A binder for this site on XapR, a bacterial DNA-binding transcriptional activator, faces a mixed chemical problem. Helices and loops place aliphatic side chains beside polar and charged groups, so a nanobody has to cover the former while leaving the latter with hydrogen-bond partners or water. All structures and binding outcomes here are computed predictions, and none is an assay measurement.

Target sequence: MERVHRIDLKLLRYFLAVAEELHFGRAAARLNMSQPPLSIHVKELENQLGTPLFVRHSRSVALTHAGKILMEESRRLLFSANQAFAARGTDRTR

Starting nanobody sequence: QVQLVESGGGLVQAGGSLRLSCTASGYTFNIFVMAWYRQAPGKERELVAAIFSGGLTLYADSVKGRFTISRDNTKNTVSLQMDSLKPEDTAVYYCNALPPGSTGPEGDEFWGQGTQVTVSS

Predicted starting complex, target first:
């Protein structure tokens, strides 16, 4: 029942970067990291969800149908998390 | 081949509840992403809710807080509990099973025949 809020928001950030770039190298650059750890984190998310989120062809990356579903929700979850984080940061003196 | 059979549709008054069920026959139900879609006349089919094999649930904004998707892998069943129904929820509801790696609605996904839900005011 509580599995949904156990997903690490960092993994969703990594996933969303790849989903928007459709390229692991550009996503890694956007995140200021190297590609190998990014690929590992995306695979970790796929393992937690039990399904691939990307399909690789020889020179391209595409979302699976499950990946398209998750992309929309990732934007909403990360937006909500950023607002909660910002509120906590401004509330630290209270 | 996987076959999906929906049940639980019908006519209900606004504010009422329905529970849709979808039972899969065939192999490997536990590795599929399961989803409910709906299509109202003259509108595009839209995602209502999805449940991943790892347990993550996702909902369209229009149904959050009112609908609950769940799955029982021992019975090969995905369910959609629909509470606080509105006339705007009137549509044909389709069960959808996504094998790992599927990229679209082509023949590597499975769909039920649909069940009508009608919400009267």
């Amino acid at each position: 029942m509580e599995r949904v809020h156990r997903i690490d928001l960092k993994l969703l950030r990594y996933f969303l970067a790849v989903a928007e770039e459709l390229h692991f190298g550009r996503a890694a650059a956007r995140l200021n990291m190297s590609q190998p750890p990014l690929s590992i984190h995306v695979k970790e998310l796929e393992n937690q969800l039990g399904t691939p989120l990307f399909v690789r062809h020889s020179r391209s990356v595409a979302l699976t149908h499950a990946g398209k579903i998750l992309m929309e929700e990732s934007r909403r979850l990360l937006f909500s998390a950023n607002q909660a984080f910002a509120a906590r940061g401004t509330d630290r003196t209270r | 081949q996987v076959q999906l059979v929906e049940s639980g549709g019908g006519l209900v008054q606004a504010g009422g509840s329905l529970r849709l069920s979808c039972t899969a026959s065939g192999y490997t139900f536990n590795i599929f992403v399961m989803a409910w879609y709906r299509q109202a006349p003259g509108k595009e089919r839209e995602l209502v809710a999805a449940i991943f094999s790892g347990g993550l649930t996702l909902y369209a904004d229009s149904v959050k807080g009112r609908f609950t998707i769940s799955r029982d892998n021992t019975k090969n069943t995905v369910s959609l509990q629909m509470d606080s129904l509105k006339p705007e929820d009137t549509a044909v509801y389709y069960c959808n099973a996504l094998p790992p790696g599927s990229t679209g609605p082509e023949g590597d996904e499975f769909w039920g025949q649909g069940t009508q839900v009608t919400v009267s005011s």

Numbering is sequential along each chain and follows no antibody scheme. In the starting model, the binder's CDR2 lies against target Leu49, Gly50, Thr51 and Ile69, while CDR3 and framework Tyr37 gather around target His65. Every substitution is in the binder, and each step is compared with the reference, the best design up to that point.

The first step is p.Leu58Met + p.Gly101Tyr. Binder Leu58 in CDR2 rests against target Glu73, and Gly101 in CDR3 only grazes target Pro52, Val55 and Thr64. The pair is predicted to be severely damaging, and the starting design remains the reference. No reliable pose emerges. An aromatic ring may not fit where glycine sat, although the more flexible methionine could also be responsible.

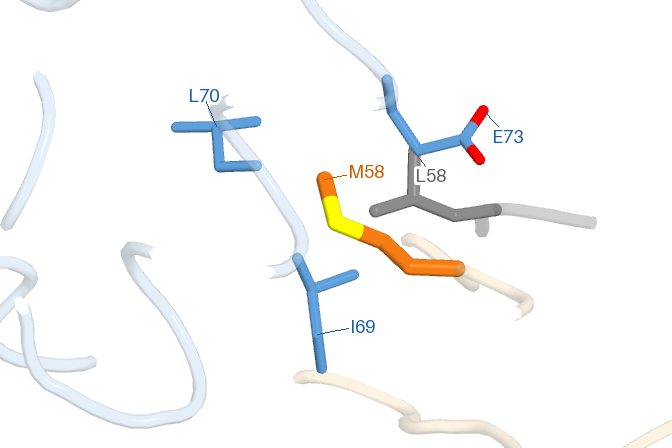
Close-up of p.Leu58Met with target Ile69, Leu70 and Glu73, showing the old side chain in gray, the new one in orange and target residues in blue. In every panel, a dashed line is a polar contact in that particular model; the text goes by what most predictions agree on, which may be fewer bonds.

The next step, p.Ser53Arg + p.Gly54Arg, alters CDR2. Binder Ser53 hydrogen-bonds to the backbone of target Leu49 and Gly50, and Gly54 makes a backbone-to-backbone bond with target Leu49. This variant is predicted to bind much more tightly and becomes the reference. Arg53 keeps a bond to Gly50 and lies against it, while Arg54 covers Leu49 and Gly50 and bonds to the backbone of target Asn47. Binder Thr103 loses touch with target Val55. Long side chains that cover the loop and donate hydrogen bonds to backbone carbonyls plausibly explain the gain, though neither arginine is tested alone.

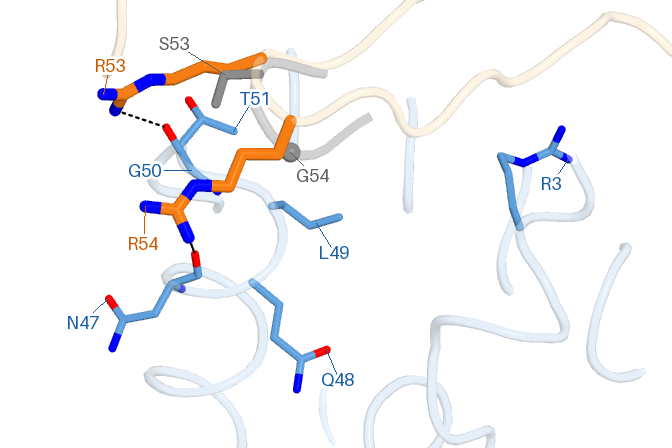
Close-up of p.Ser53Arg + p.Gly54Arg with target Asn47, Gln48, Leu49, Gly50 and Thr51.

In p.Phe52Trp + p.Ser102Tyr, both side chains grow. Binder Phe52 sits among target Leu49, Thr51, Ala66 and Ile69, and the backbone of Ser102 bonds to that of target His65. The change is predicted to destabilize the complex greatly and is discarded. The model cannot place this binder with confidence. Indole may overfill the space occupied by phenyl, or tyrosine may crowd CDR3.

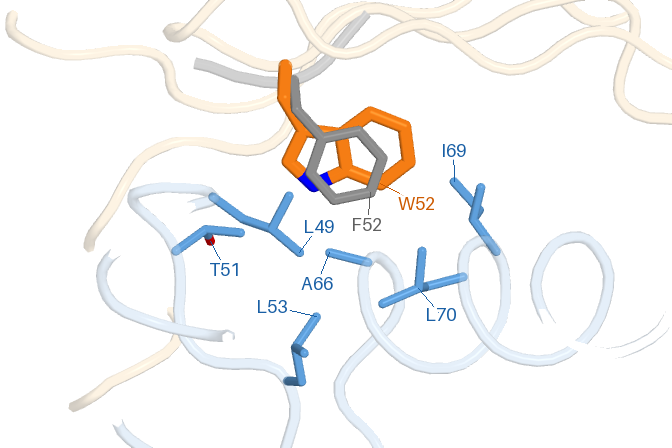
Close-up of p.Phe52Trp, overlaid on the reference pose, with target Leu49, Thr51, Ala66 and Ile69.

The single substitution p.Thr57Tyr replaces a CDR2 residue that has no consistent target contact. It is predicted to be very harmful, so threonine stays. No dependable pose results, and the contacts offer no explanation. A position that does not touch the target may still influence the shape of its loop.

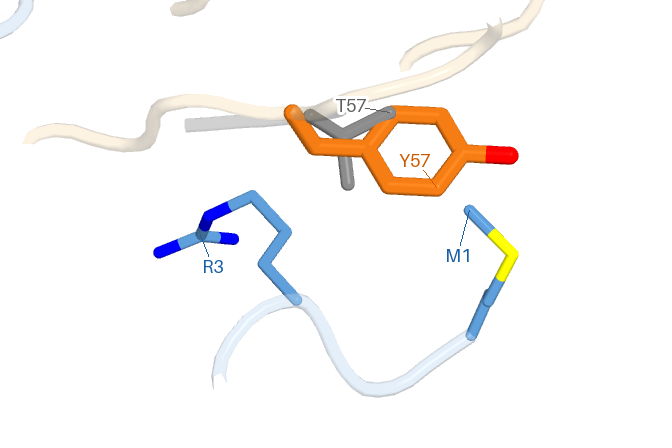
Close-up of p.Thr57Tyr, overlaid on the reference pose, with target Met1 and Arg3.

Two CDR3 positions change in p.Gly101Glu + p.Glu109Leu. Binder Gly101 lightly brushes the target, whereas Glu109 both touches and hydrogen-bonds to target His65. Binding is predicted to be far weaker, and the reference is unchanged. Leu109 still touches His65 but cannot bond to it through its side chain, and Glu101 finds no steady partner. Nearby contacts shift, with binder Thr103 replacing Pro100 against target Pro52. The lost hydrogen bond and a less pliable loop are both plausible causes.

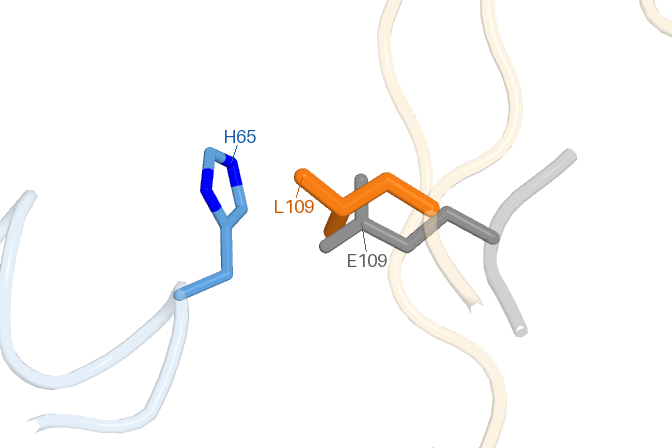
Close-up of p.Glu109Leu with target His65.

With p.Phe52Ile + p.Thr103Met, the binder exchanges the ring lying among target Leu49, Thr51, Ala66 and Ile69, along with the threonine that makes a backbone hydrogen bond with target Lys68. The pair is predicted to be highly damaging and is not kept. Its pose is unresolved. Isoleucine is hydrophobic but may not reproduce the reach of a flat ring, and methionine's share is unknown.

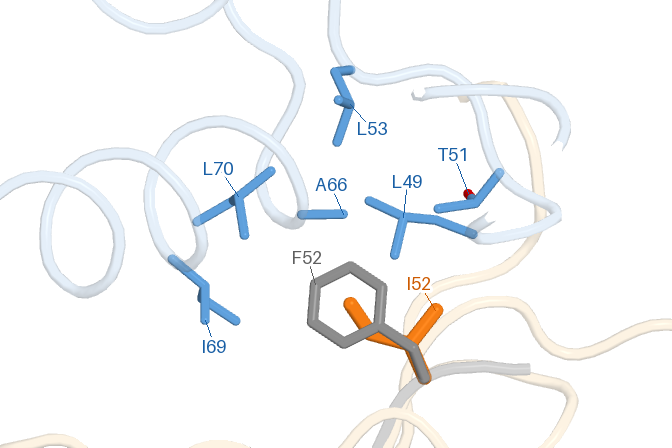
Close-up of p.Phe52Ile, overlaid on the reference pose, with target Leu49, Thr51, Ala66 and Ile69.

The step p.Gly55Leu + p.Ser102Gln involves a CDR2 glycine without steady target contact and the serine whose backbone pairs with target His65. A large destabilization is predicted, and both original residues stay. Again there is no trustworthy pose. Glycine permits backbone angles that leucine disfavors, which could matter in the CDR2 turn, but glutamine cannot be excluded as the cause.

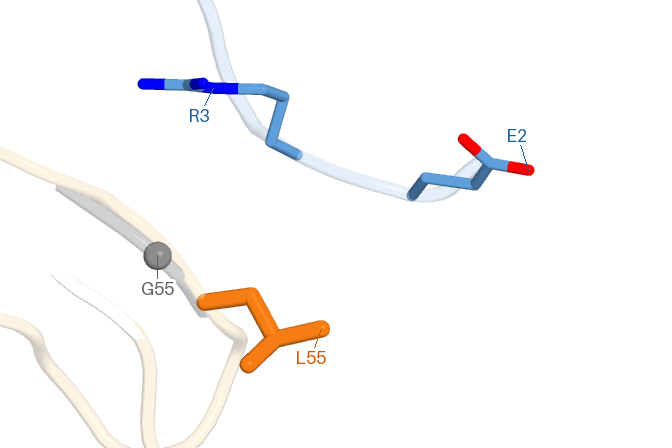
Close-up of p.Gly55Leu with target Glu2 and Arg3.

Next comes p.Arg53Gln + p.Glu109His. Binder Arg53 touches target Gly50 and bonds to its backbone, and Glu109 bonds to target His65. The variant is predicted to bind more weakly and is set aside. Gln53 contacts target Gly50 and Thr51 without the hydrogen bond, while His109 preserves both kinds of contact with His65. CDR3 gains other contacts, but the bonds from binder Tyr37 to His65 and from Thr103 to target Lys68 disappear. This rearrangement around His65 may account for the decline.

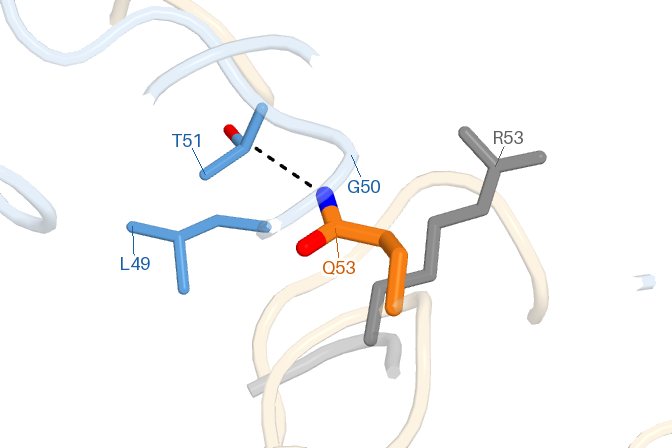
Close-up of p.Arg53Gln with target Leu49, Gly50 and Thr51.

In the current reference, binder Leu58 lies on target Ile69, Leu70 and Glu73, and Thr103 has its backbone bond with target Lys68. Replacing them through p.Leu58Lys + p.Thr103Phe is predicted to be severely harmful, and neither change is retained. No convincing complex is modelled. Lysine could in principle pair with Glu73, but it would bring charge onto two aliphatic residues, and phenylalanine may be too bulky for its part of CDR3.

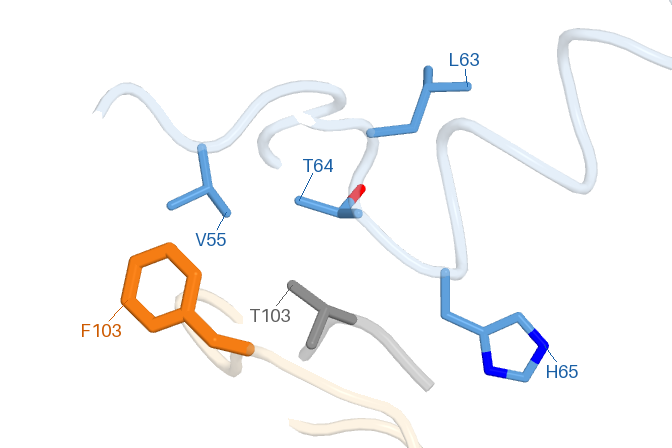
Close-up of p.Thr103Phe, overlaid on the reference pose, with target Val55, Leu63, Thr64 and His65.

The substitution p.Leu56Ile moves a branch point in a CDR2 side chain that touches target Ile7 and Leu49. It is predicted to destabilize the complex, so leucine remains. Ile56 keeps both contacts and adds target His5 and Gln48, yet binder Tyr37 loses its bond to target His65 and Phe52 leaves target Ala66. The altered shape seems to shift the binder, with local gains outweighed by losses elsewhere.

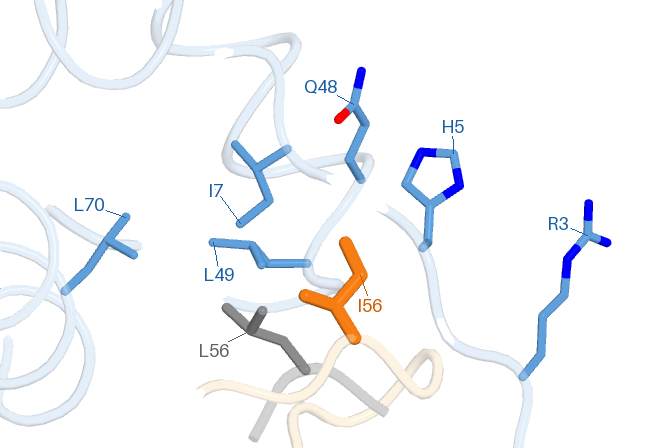
Close-up of p.Leu56Ile with target His5, Ile7, Gln48 and Leu49.

The step p.Thr57Lys + p.Leu58Ile changes adjacent CDR2 residues. Binder Thr57 has no steady partner, and Leu58 covers target Ile69, Leu70 and Glu73. The combination is predicted to be advantageous and is carried forward as the reference. Lys57 likewise has no steady contact, and Ile58 touches the same residues as leucine. The contacts therefore do not explain the gain, although a β-branched side chain might steady the strand or fit the target helix more closely.

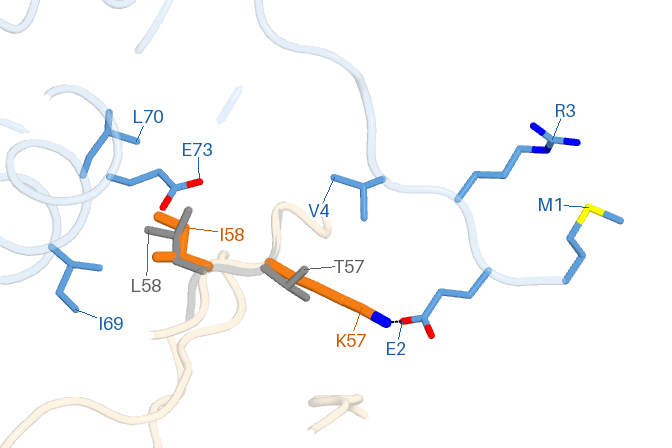
Close-up of p.Thr57Lys + p.Leu58Ile with target Glu2, Val4, Ile69, Leu70 and Glu73.

Both side chains shrink in p.Phe52Ser + p.Asn96Ala. Binder Phe52 now contacts target Leu49, Thr51 and Ala66, and Asn96 in CDR3 just reaches target His65. This variant is predicted to bind far more weakly and is dropped. It has no well-defined pose. Serine would probably leave a void where the ring meets nonpolar surface, though alanine may contribute too.

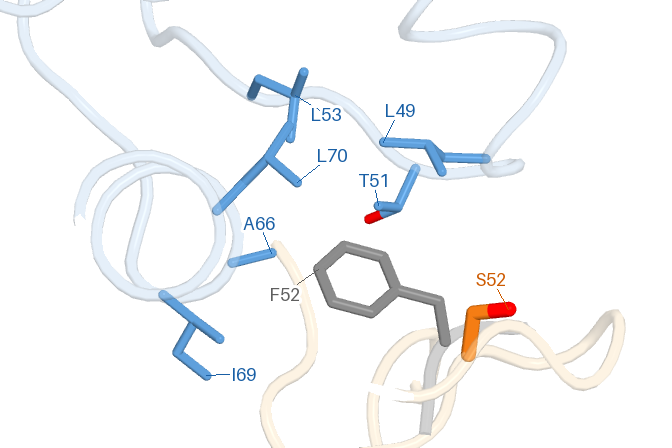
Close-up of p.Phe52Ser, overlaid on the reference pose, with target Leu49, Thr51, Ala66 and Ile69.

The substitution p.Lys57Arg exchanges one basic residue for another at a binder position without steady target contact. It is predicted to be tolerated, with essentially no change, and the reference keeps lysine. Arg57 also finds no lasting partner, consistent with either flexible, charged side chain facing solvent.

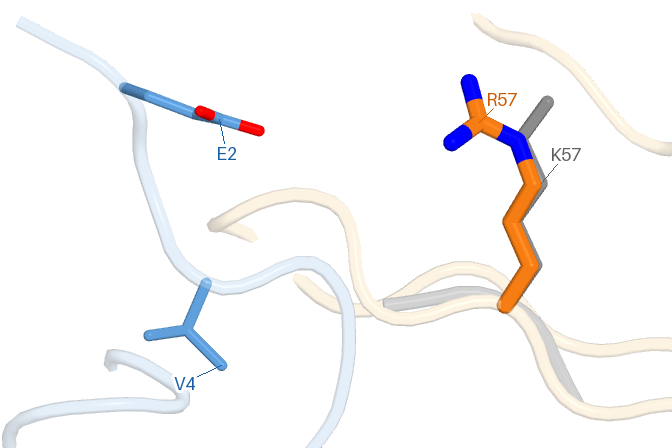
Close-up of p.Lys57Arg with target Glu2 and Val4.

In p.Arg53Pro, the binder replaces the arginine that touches target Gly50 and bonds to its backbone. Proline is predicted to be helpful and enters the reference. Pro53 lies against target Gly50 and Thr51 with no hydrogen bond, so that bond is dispensable in the model. Glutamine reached the same residues in a weaker variant, which suggests that proline's compact shape or its restraint of the loop supplies the benefit.

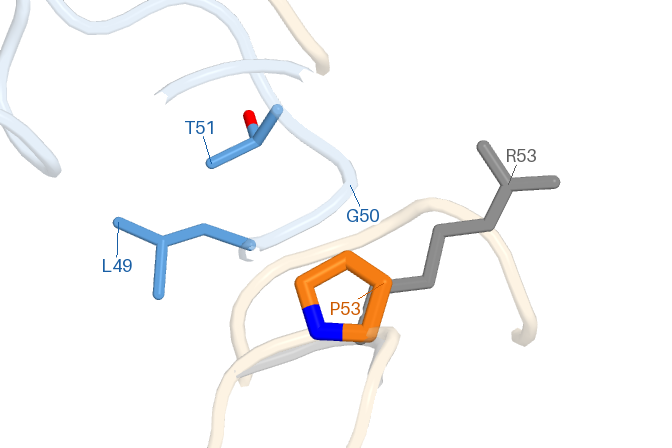
Close-up of p.Arg53Pro with target Leu49, Gly50 and Thr51.

The step p.Phe52Tyr + p.Pro100Asn introduces polar groups. Binder Phe52 contacts target Leu49, Thr51 and Ala66, and Pro100 rests on target Pro52. The pair is predicted to be strongly damaging and is not adopted. Tyr52 keeps Leu49 and Thr51 and bonds to the backbone of target Ala66 and Leu70, while Asn100 stays on Pro52 and bonds to Thr51. These new bonds may fail to repay the cost of removing water from the polar groups, and CDR3 may also miss proline's rigidity.

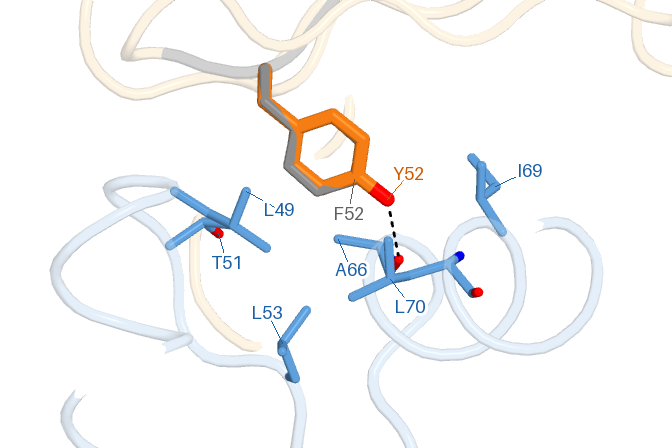
Close-up of p.Phe52Tyr with target Leu49, Thr51, Ala66 and Leu70.

Next is p.Arg54Gly + p.Leu56Tyr. Binder Arg54 spreads over target Gln48, Leu49 and Gly50 and pairs its backbone with Leu49, which binder Leu56 also touches. Weaker binding is predicted, leaving the reference in place. Gly54 retains only the backbone bond, and Tyr56 contacts target Ile7 and Leu49. Binder Tyr37 loses target His65, and binder Leu47 and Ala50 lose target Ile69. Either the missing arginine coverage or displacement by the larger ring could be responsible.

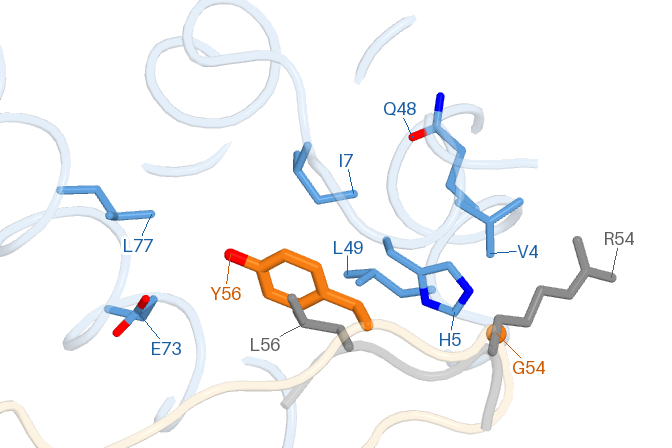
Close-up of p.Arg54Gly + p.Leu56Tyr with target Ile7, Gln48 and Leu49.

In p.Ile58Leu + p.Ser102Lys, the outgoing isoleucine covers target Ile69, Leu70 and Glu73, and the serine pairs its backbone with target His65. The change is predicted to destabilize the complex markedly and is rejected. Leu58 touches only Glu73, while Lys102 keeps the backbone bond. Binder Thr103 gains target Leu63 and Thr64, but binder Leu47 and Ala50 leave Ile69 and Tyr37 loses His65. Uncovering Ile69 is a likely cost. Since leucine covered it in an earlier reference, lysine may share in the displacement.

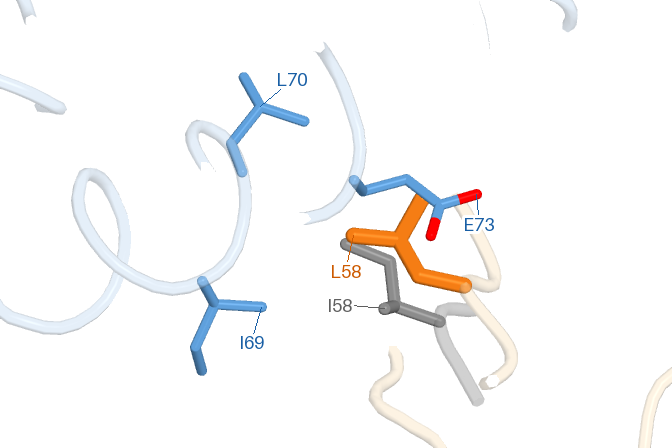
Close-up of p.Ile58Leu with target Ile69, Leu70 and Glu73.

The step p.Gly101Ala + p.Thr103Asn modifies the glycine that skims target Pro52, Val55 and Thr64 and the threonine with a backbone bond to target Lys68. It is predicted to be very harmful and is not carried forward. Ala101 touches Thr64, but Asn103 has no steady contact. Binder Leu47 and Ile58 lose target Ile69, and the salt bridge from binder Asp61 to target Arg76 breaks. Small changes in CDR3 thus appear able to unseat distant parts of the interface.

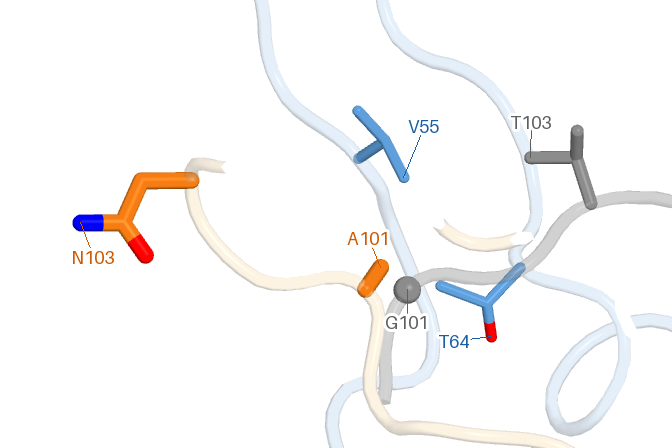
Close-up of p.Gly101Ala + p.Thr103Asn, with the earlier binder overlaid on the new pose, beside target Val55 and Thr64.

Both residues changed in p.Leu98Arg + p.Ser102Ala meet target His65, binder Leu98 by packing and Ser102 by a backbone bond. The variant is predicted to bind much more weakly, and the reference stands. Arg98 and Ala102 preserve those contacts, and binder Phe52 gains target Ile69, but binder Glu109 loses His65 entirely. Arginine may compete for the glutamate or crowd it out, although loss of the serine hydroxyl could also matter.

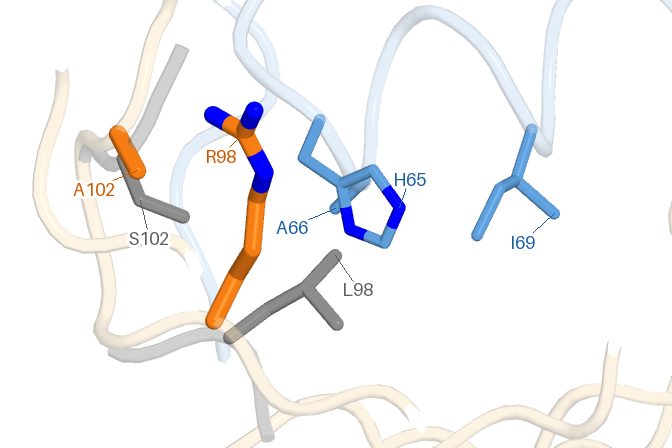
Close-up of p.Leu98Arg + p.Ser102Ala with target His65, Ala66 and Ile69.

The best design overall is p.Ser53Pro + p.Gly54Arg + p.Thr57Lys + p.Leu58Ile, with every change in CDR2. It is predicted to bind far more tightly than the starting nanobody, through a confidently modelled interface.

Final sequence: QVQLVESGGGLVQAGGSLRLSCTASGYTFNIFVMAWYRQAPGKERELVAAIFPRGLKIYADSVKGRFTISRDNTKNTVSLQMDSLKPEDTAVYYCNALPPGSTGPEGDEFWGQGTQVTVSS

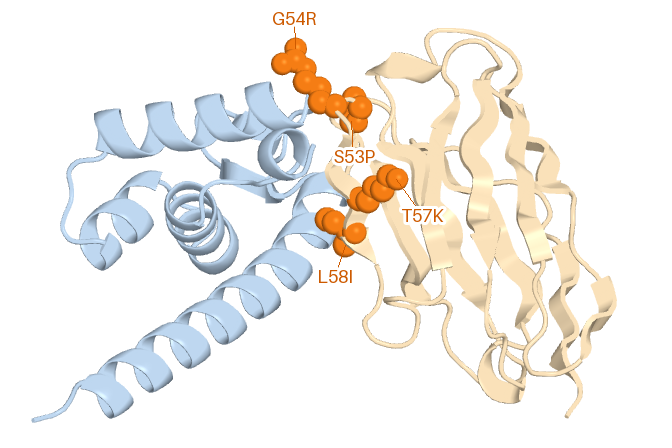
The final complex, with the target in pale blue, the binder in pale orange and side chains that differ from the start as orange spheres.

The predictions favor a binder that closely covers the target segment from Gln48 to Thr51, using phenylalanine at binder position 52, proline at 53, arginine at 54 and leucine at 56. Target Ile69 and Leu70 suit aliphatic partners, with binder Ile58 on both and Leu47 and Ala50 on Ile69. Position 57 accepts lysine or arginine, whereas tyrosine is strongly disfavored. At the edge, binder Asp61 offers a countercharge to target Arg76.

Around target His65, the predictions favor keeping hydrogen bonds from binder Tyr37, Glu109 and the Ser102 backbone, with nonpolar support from Leu98 and the neighboring loop sequence Pro100, Gly101, Ser102 and Thr103 intact. Every variant altering that sequence or Phe52 fares much worse, though each carries two substitutions, so individual requirements remain inferences. The models argue against adding bulk to this CDR3 loop, and against gaining local contacts at the expense of those with target His65 and Ile69.